The target is peptide deformylase from Alphaproteobacteria.

Target sequence: MTPLPLIYGPDPIFSQIALPVTSFDTDLATLTQRMIATLYQEQAVGLGANMVGSLQRIIVIDLQDNGNRTPQIFINPKITGKSAETQCFEEGSVCFPGISAEITRAKSLTLTYQDIRGQILTLEADGYLATVIQHELDYLDGVIFLDHLSTIKRKMLLRKTQKFQKQQGRA

Starting nanobody, numbered sequentially along the chain: QVQLVESGGGLVQPGGRLRLSCAASGFTFRYYKLQWYRQSPGTERELVAAIGGGIRFTDYGDSVKGRFTISRDNAKTTVYLEMNSLKPEDTATYYCSARLNRDEYWGRGTQVTVSS

Backbone model:
């Protein structure tokens, strides 16, 4: 399946709220497969639809543990519970290349979502998977990982990713 | 228990090359950023290179850009530092480090000496 081009930030799409998926059809199936192809091409572990220019509530995740490909598709995902306990990971985004930052998130969560056929499912996640889910869900709500930082650090990292993108010939 | 074990240091002539390895254990290696630092006698430790875990990311200190390359092998839980065009100024103890959930871990270091 042909990957989709990424949108590189800063970009207005990353401040917009994605809309629920209401039609579980062949166009949805094609989009999710192209998002999965994009995830692997970009060597990512998670991807939201807005990162490829679609304002739909769709996330694909594959942590690729042990080098295995086991992609997961989350349509209309919603966190219904979070632990009070937190954890930290160094986060980054393929849409903001050349930078990373340490972000604090809930350690565990309960997620409800739909599969590509519209069946409602529930997942309990913790550890790195929980961080990736929270990162991608934020994107669907117009929140990027840099929004968790001080204004000074956010601006510094935005300049750094723009410089990195220019050096890579993307800007 | 977290362990970081460096190897590959040694004595090399200016213009030479070395490859350092850092074998890691005691944590889920692929999720975490790994870093190389170095320290010469009488100086502060300085960042040499960093490589992301679950994110595609590399960073280098200004003095080593273009000469050093950081890489990782998740199957072997090992991070590498390929050092080319070595200069006497690169003489230092090189340390591998990882930061897990706000706690910093360090190896004991490996000595690199660049001398004519």
């Amino acid at each position: 399946m042909t990957p989709l081009p990424l949108i590189y930030g800063p970009d207005p799409i990353f401040s917009q709220i994605a809309l629920p998926v209401t039609s579980f059809d062949t166009d949805l199936a094609t989009l999710t497969q192209r998002m999965i192809a994009t995830l692997y091409q970009e060597q990512a572990v998670g991807l939201g639809a807005n990162m490829v220019g679609s304002l739909q509530r769709i996330i694909v995740i594959d942590l690729q543990d042990n080098g295995n490909r086991t992609p997961q598709i989350f349509i209309n995902p919603k966190i219904t519970g979070k632990s009070a306990e937190t954890q930290c990971f160094e986060e980054g985004s393929v849409c903001f290349p050349g930078i990373s930052a340490e972000i604090t998130r809930a350690k565990s969560l309960t997620l409800t979502y739909q599969d590509i056929r519209g069946q409602i499912l529930t997942l309990e996640a913790d550890g790195y998977l929980a961080t990736v889910i929270q990162h991608e869900l934020d994107y669907l709500d117009g929140v990027i990982f840099l929004d968790h930082l001080s204004t000074i650090k956010r601006k510094m990292l935005l300049r750094k990713t723009q410089k990195f993108q220019k050096q890579q010939g993307r800007a | 228990q977290v362990q970081l074990v460096e190897s590959g240091g040694g004595l090399v002539q200016p213009g030479g090359r070395l490859r350092l390895s850092c074998a890691a254990s005691g944590f889920t290696f692929r999720y975490y950023k790994l870093q190389w630092y170095r320290q010469s006698p009488g100086t502060e430790r300085e960042l040499v290179a960093a490589i992301g875990g679950g994110i595609r990311f590399t960073d280098y200190g200004d003095s080593v850009k273009g000469r050093f390359t950081i890489s990782r092998d998740n199957a072997k839980t090992t991070v590498y530092l390929e050092m080319n065009s070595l200069k006497p100024e690169d003489t230092a103890t090189y340390y591998c480090s990882a930061r897990l959930n706000r706690d910093e871990y360090w190896g004991r270091g490996t000595q690199v000496t660049v001398s004519s």

All structures and outcomes here are computed predictions, not laboratory measurements.

## Design 1

Does the Y32H/I55L variant retain less affinity than the parent sequence?

Result: Yes, it is predicted to retain far less. In the parent, CDR1's Tyr32 rests against target Phe89, and CDR2's Ile55 against target Glu91 and Gly92. The variant cannot be placed reliably on the target, and neither mutation can be blamed individually.

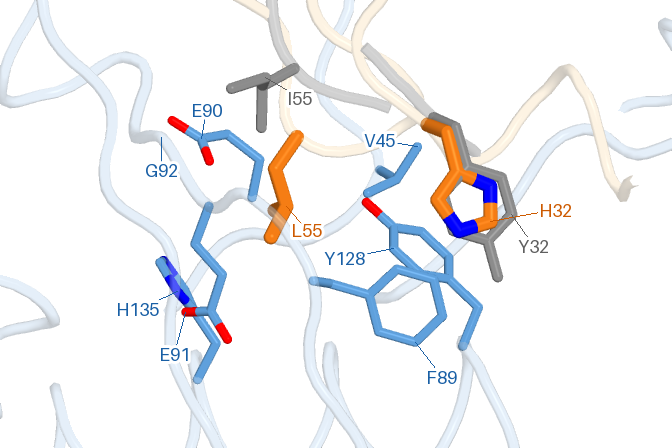
I55L and Y32H near target Phe89, Glu91 and Gly92, with old side chains gray, new ones orange and target residues blue. Only one of the repeated predictions is pictured each time, with dashes for its possible hydrogen bonds; only those that persist from model to model count as bonds in the text.

## Design 2

Is Y32H/G54V/L100I a stronger binder than the parent sequence, or a weaker one?

Result: A stronger one, by prediction, and it becomes the parent. In CDR2, Gly54 only grazes target Val45 and Tyr128, whereas Val54 nestles against both, plausibly filling a hydrophobic gap. His32 keeps the contact with target Phe89, and CDR3 position 100 makes no lasting contact either way. Binder Arg56 gains a hydrogen bond to target Gln43, while binder Phe57 loses target Ile99. The credit belongs to the mutations as a set.

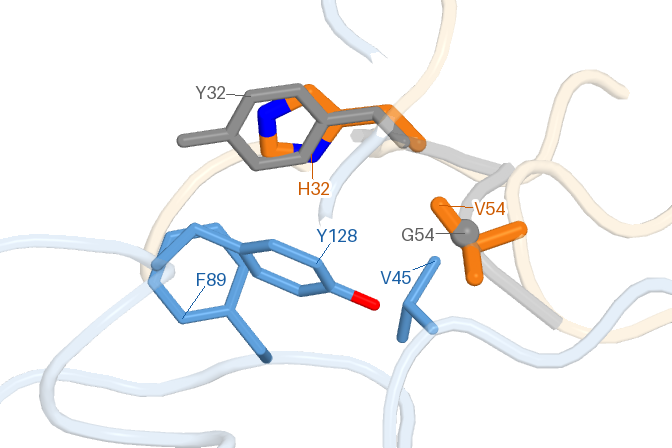
G54V and Y32H with target Val45, Phe89 and Tyr128.

## Design 3

Does binding rise after I55G/R102G?

Result: No, predicted binding falls sharply. The parent's Ile55 lies against target Glu91, Gly92 and Ser100, while CDR3's Arg102 touches target Cys88 and hydrogen-bonds to target Thr104. Glycine removes both side chains and may loosen the loops, and no dependable binding mode emerges.

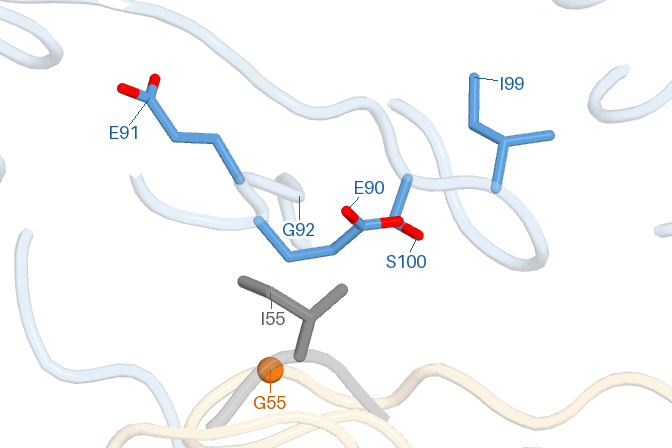
I55G beside target Glu91, Gly92 and Ser100.

## Design 4

Does V54G/R56G/R102G retain less affinity than the parent sequence?

Result: Yes, its computed affinity is far lower. The mutations strip away the side chains that meet target Val45 and Tyr128 (Val54), Gln43 (Arg56), and Cys88 and Thr104 (Arg102). The complex is too uncertain to show which loss matters.

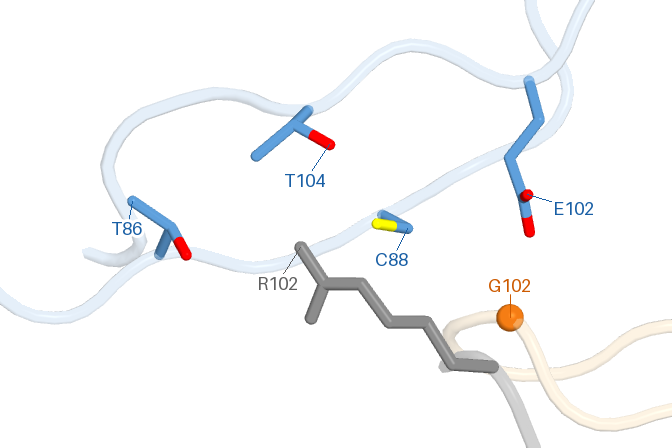
R102G beside target Cys88, Glu102 and Thr104.

## Design 5

Which better describes R56K, a stronger binder than the parent sequence or a weaker one?

Result: Neither; it is predicted to bind about equally, and the parent stays. Arg56 leans on target Gln43 and hydrogen-bonds to it, while lysine keeps the positive charge but only brushes that residue. The hydrogen bond appears dispensable.

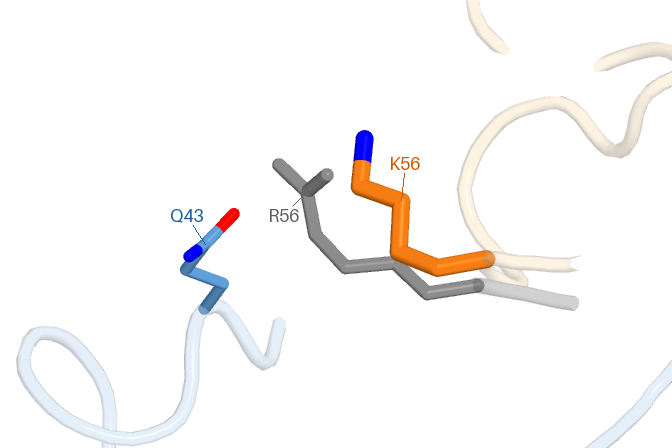
R56K next to target Gln43.

## Design 6

Does binding rise after N101K?

Result: No, modelled binding falls. In CDR3, Asn101 hydrogen-bonds to the backbone of target Cys88, a strand residue. Lys101 finds no stable contact, and a new one between binder Ile55 and target Glu90 does not compensate. A short amide probably suits this backbone better than a long, charged side chain.

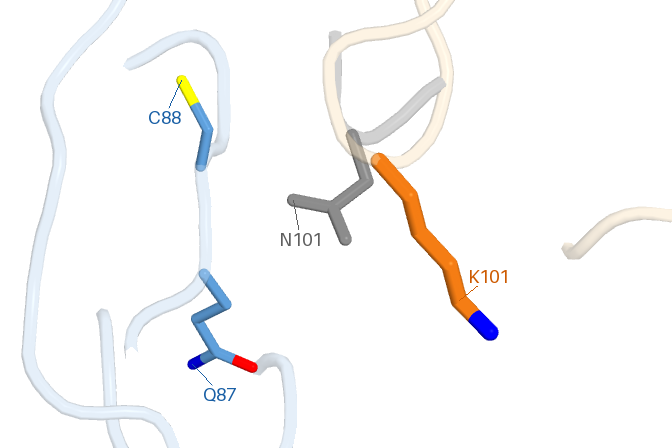
N101K with target Gln87 and Cys88.

## Design 7

Does R102G alone retain less affinity than the parent sequence?

Result: No, predicted affinity is about the same, and the parent is kept. Arginine's contact with target Cys88 and hydrogen bond to target Thr104 give way to glancing contact with the target's Cys88 and Glu102. R102G alone therefore cannot explain designs 3 and 4, which points toward their CDR2 mutations or the combinations.

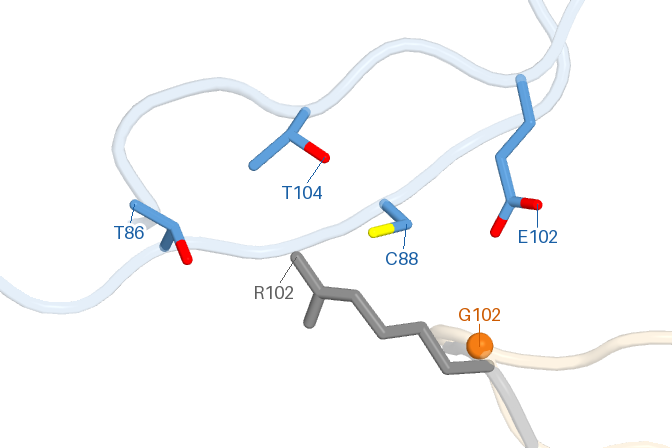
R102G near target Thr86, Cys88, Glu102 and Thr104.

## Design 8

Is R102M a stronger binder than the parent sequence, or a weaker one?

Result: A weaker one, as modelled. Methionine still touches target Cys88 but lacks arginine's hydrogen bond to target Thr104. Glycine lacks it too without penalty, so the contacts do not explain the drop. A long nonpolar side chain may simply sit poorly beside this polar surface.

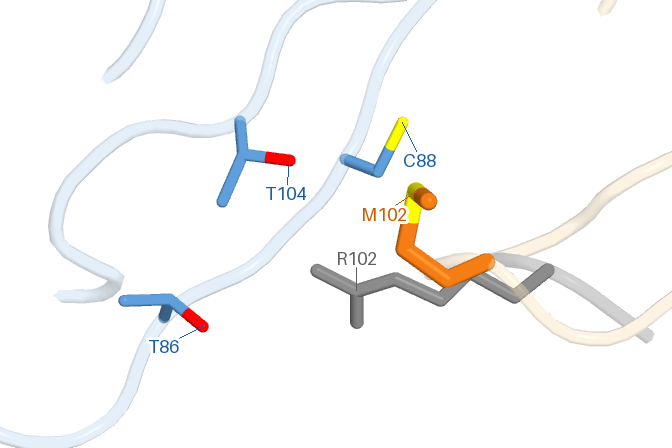
R102M with target Thr86, Cys88 and Thr104.

## Design 9

Does binding rise after H32Q/I55L/R102P?

Result: No, it is expected to fall steeply. The mutations remove the ring beside target Phe89, reshape the side chain against target Glu91, Gly92 and Ser100, and replace the arginine bonded to target Thr104 with backbone-constraining proline. No reliable complex is predicted, and the cause is unresolved.

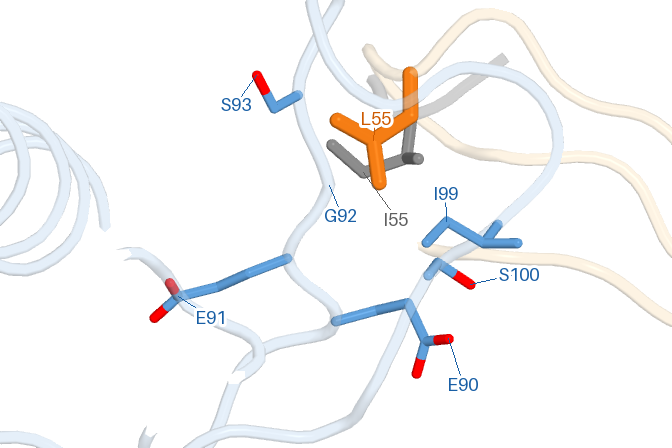
I55L near target Glu91, Gly92, Ser93 and Ser100.

## Design 10

Does R56E retain less affinity than the parent sequence?

Result: No, computed affinity is roughly unchanged, and the parent stands. Glutamate gives up arginine's hydrogen bond to target Gln43 and makes only faint contact there. Since even charge reversal is tolerated, position 56 seems to contribute little.

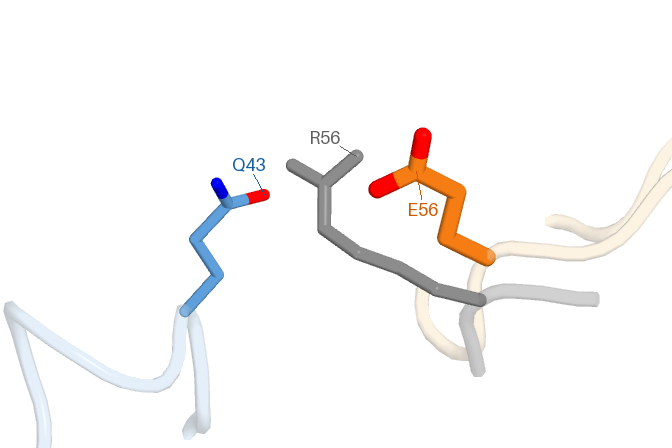
R56E next to target Gln43.

## Design 11

Which better describes G52T/F57I, a stronger binder than the parent sequence or a weaker one?

Result: A stronger binder in the prediction, so it becomes the parent. In CDR2, Phe57 lies against target Ser100, whereas Ile57 settles against target Gly98 and Ile99. Thr52 lightly meets target Glu90 and Ser100, where glycine had no lasting contact. Binder Ile55 loses target Glu91, and binder Arg56 leaves target Gln43. A compact, branched side chain may fit the target's loop better than a ring, though neither mutation is tested alone.

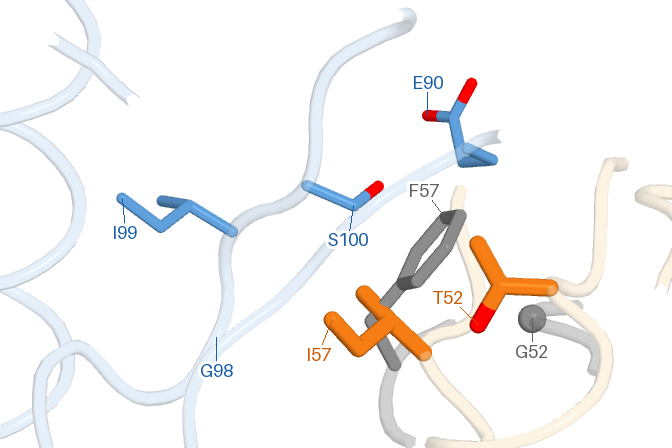
F57I and G52T with target Glu90, Gly98, Ile99 and Ser100.

## Design 12

Does binding rise after V54G/I57F?

Result: No, predicted binding drops heavily, and the binder's placement becomes uncertain. These reversions remove Val54 from target Val45 and Tyr128, and Ile57 from target Gly98 and Ile99. That suggests at least one of the two now matters greatly. The starting nanobody does dock with Gly54 and Phe57, so the surrounding sequence probably matters too.

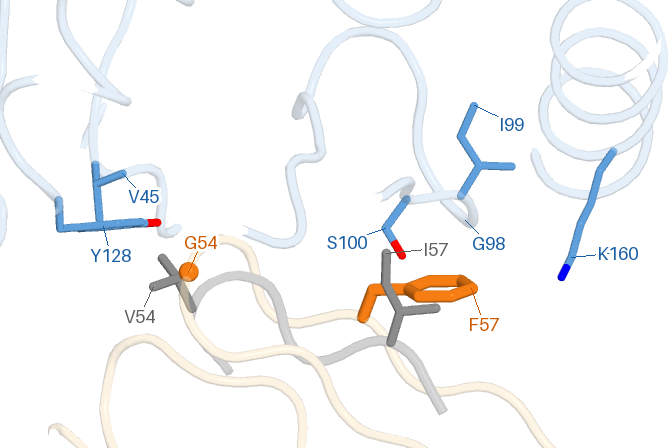
I57F and V54G with target Val45, Gly98, Ile99 and Tyr128.

## Design 13

Does R30M retain less affinity than the parent sequence?

Result: Yes, it is predicted to retain less. CDR1's Arg30 hydrogen-bonds to the backbone of target Leu63 and forms a salt bridge with target Asp65. Uncharged methionine only skims the target's Leu63, Gln64 and Asp65, which suggests this loop prefers a positively charged hydrogen-bond donor.

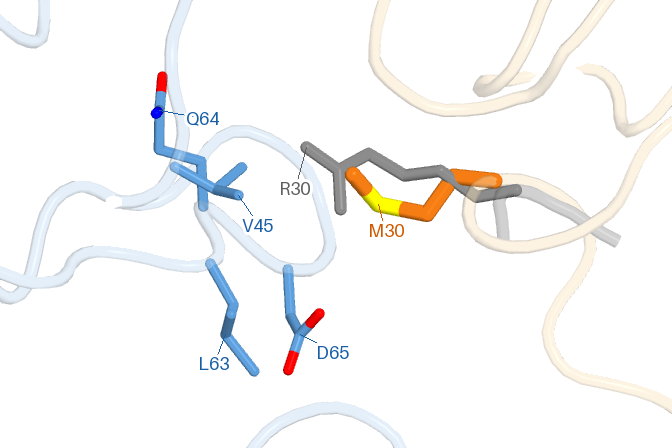
R30M beside target Leu63, Gln64 and Asp65.

## Design 14

Is I55L alone a stronger binder than the parent sequence, or a weaker one?

Result: A stronger one, as computed, and it becomes the parent. Leucine contacts target Gly92 and Ser93 just as isoleucine does, and binder Arg99 loses some packing against target Glu102, so the contacts do not explain the gain. I55L also appears in designs 1 and 9, both predicted to bind far worse, so its value may depend on the accompanying residues.

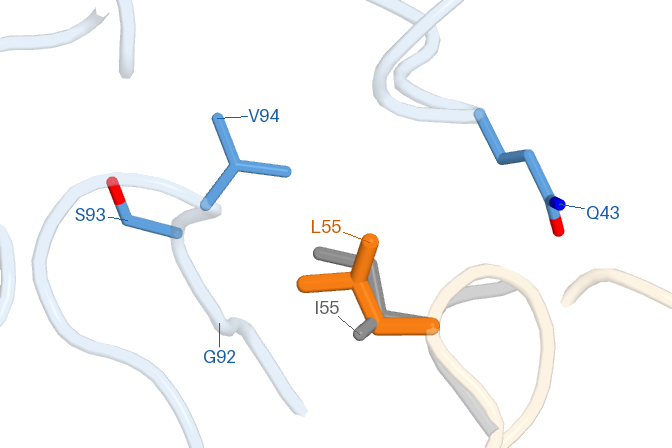
I55L near target Gln43, Gly92, Ser93 and Val94.

## Design 15

Does binding rise after I57G/R102L?

Result: No, modelled binding falls a long way, leaving no trustworthy complex. Glycine removes the side chain against target Gly98 and Ile99, and leucine cannot make arginine's hydrogen bond to target Thr104. Lost packing at 57 or, as with methionine, a nonpolar side chain at 102 could each contribute.

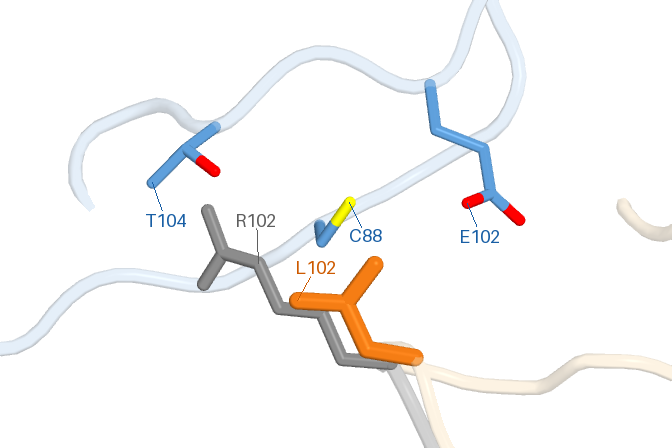
R102L with target Cys88, Glu102 and Thr104.

## Design 16

Does R56N/D103E retain less affinity than the parent sequence?

Result: No, expected affinity is about the same, and the mutations are not kept. Neither CDR2 position 56 nor CDR3 position 103 holds a lasting target contact, before or after. Binder Asp59 gains a salt bridge with target Lys160, without evident benefit.

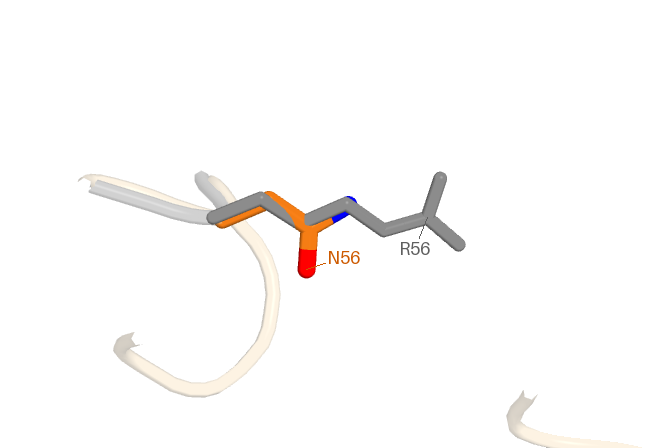
R56N, with no target residue near enough to be drawn.

## What the target wants from a binder

The best design overall is design 14, which carries Y32H/G52T/G54V/I55L/F57I/L100I and is predicted to bind far better than the starting nanobody, with a confidently modelled interface.

Final sequence: QVQLVESGGGLVQPGGRLRLSCAASGFTFRYHKLQWYRQSPGTERELVAAITGVLRITDYGDSVKGRFTISRDNAKTTVYLEMNSLKPEDTATYYCSARINRDEYWGRGTQVTVSS

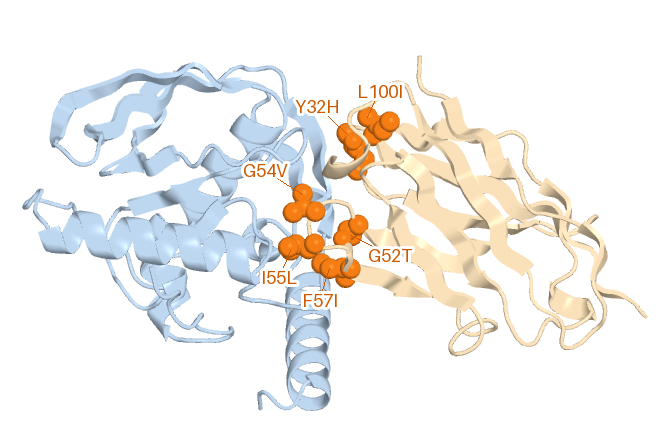
The final complex, with the target pale blue, the binder pale orange and side chains that differ from the start as orange spheres.

The predictions favor aliphatic side chains in CDR2: Val54 against target Val45 and Tyr128, Leu55 against target Gly92 and Ser93, and Ile57 against target Gly98 and Ile99. Of these, only Leu55 shows its benefit in isolation.

Around them, the predictions favor polar anchors: Arg30 bonded to the backbone of target Leu63, and Asn101 to that of target Cys88. Binder position 32 meets target Phe89 with a ring, either tyrosine or histidine. The final model also pairs binder Tyr31 with target Asp65, Phe89 and Tyr128, binder Lys33 with target Glu90, and binder Arg99 with target Glu102, though these binder positions are never varied. Binder position 56 accepts either charge, and 102 accepts arginine or glycine.

The predictions argue against methionine at binder position 30 or 102 and lysine at 101. Mutating 54, 55 or 57 to glycine also looks risky, as do proline and leucine at 102, although each is tried only alongside other mutations.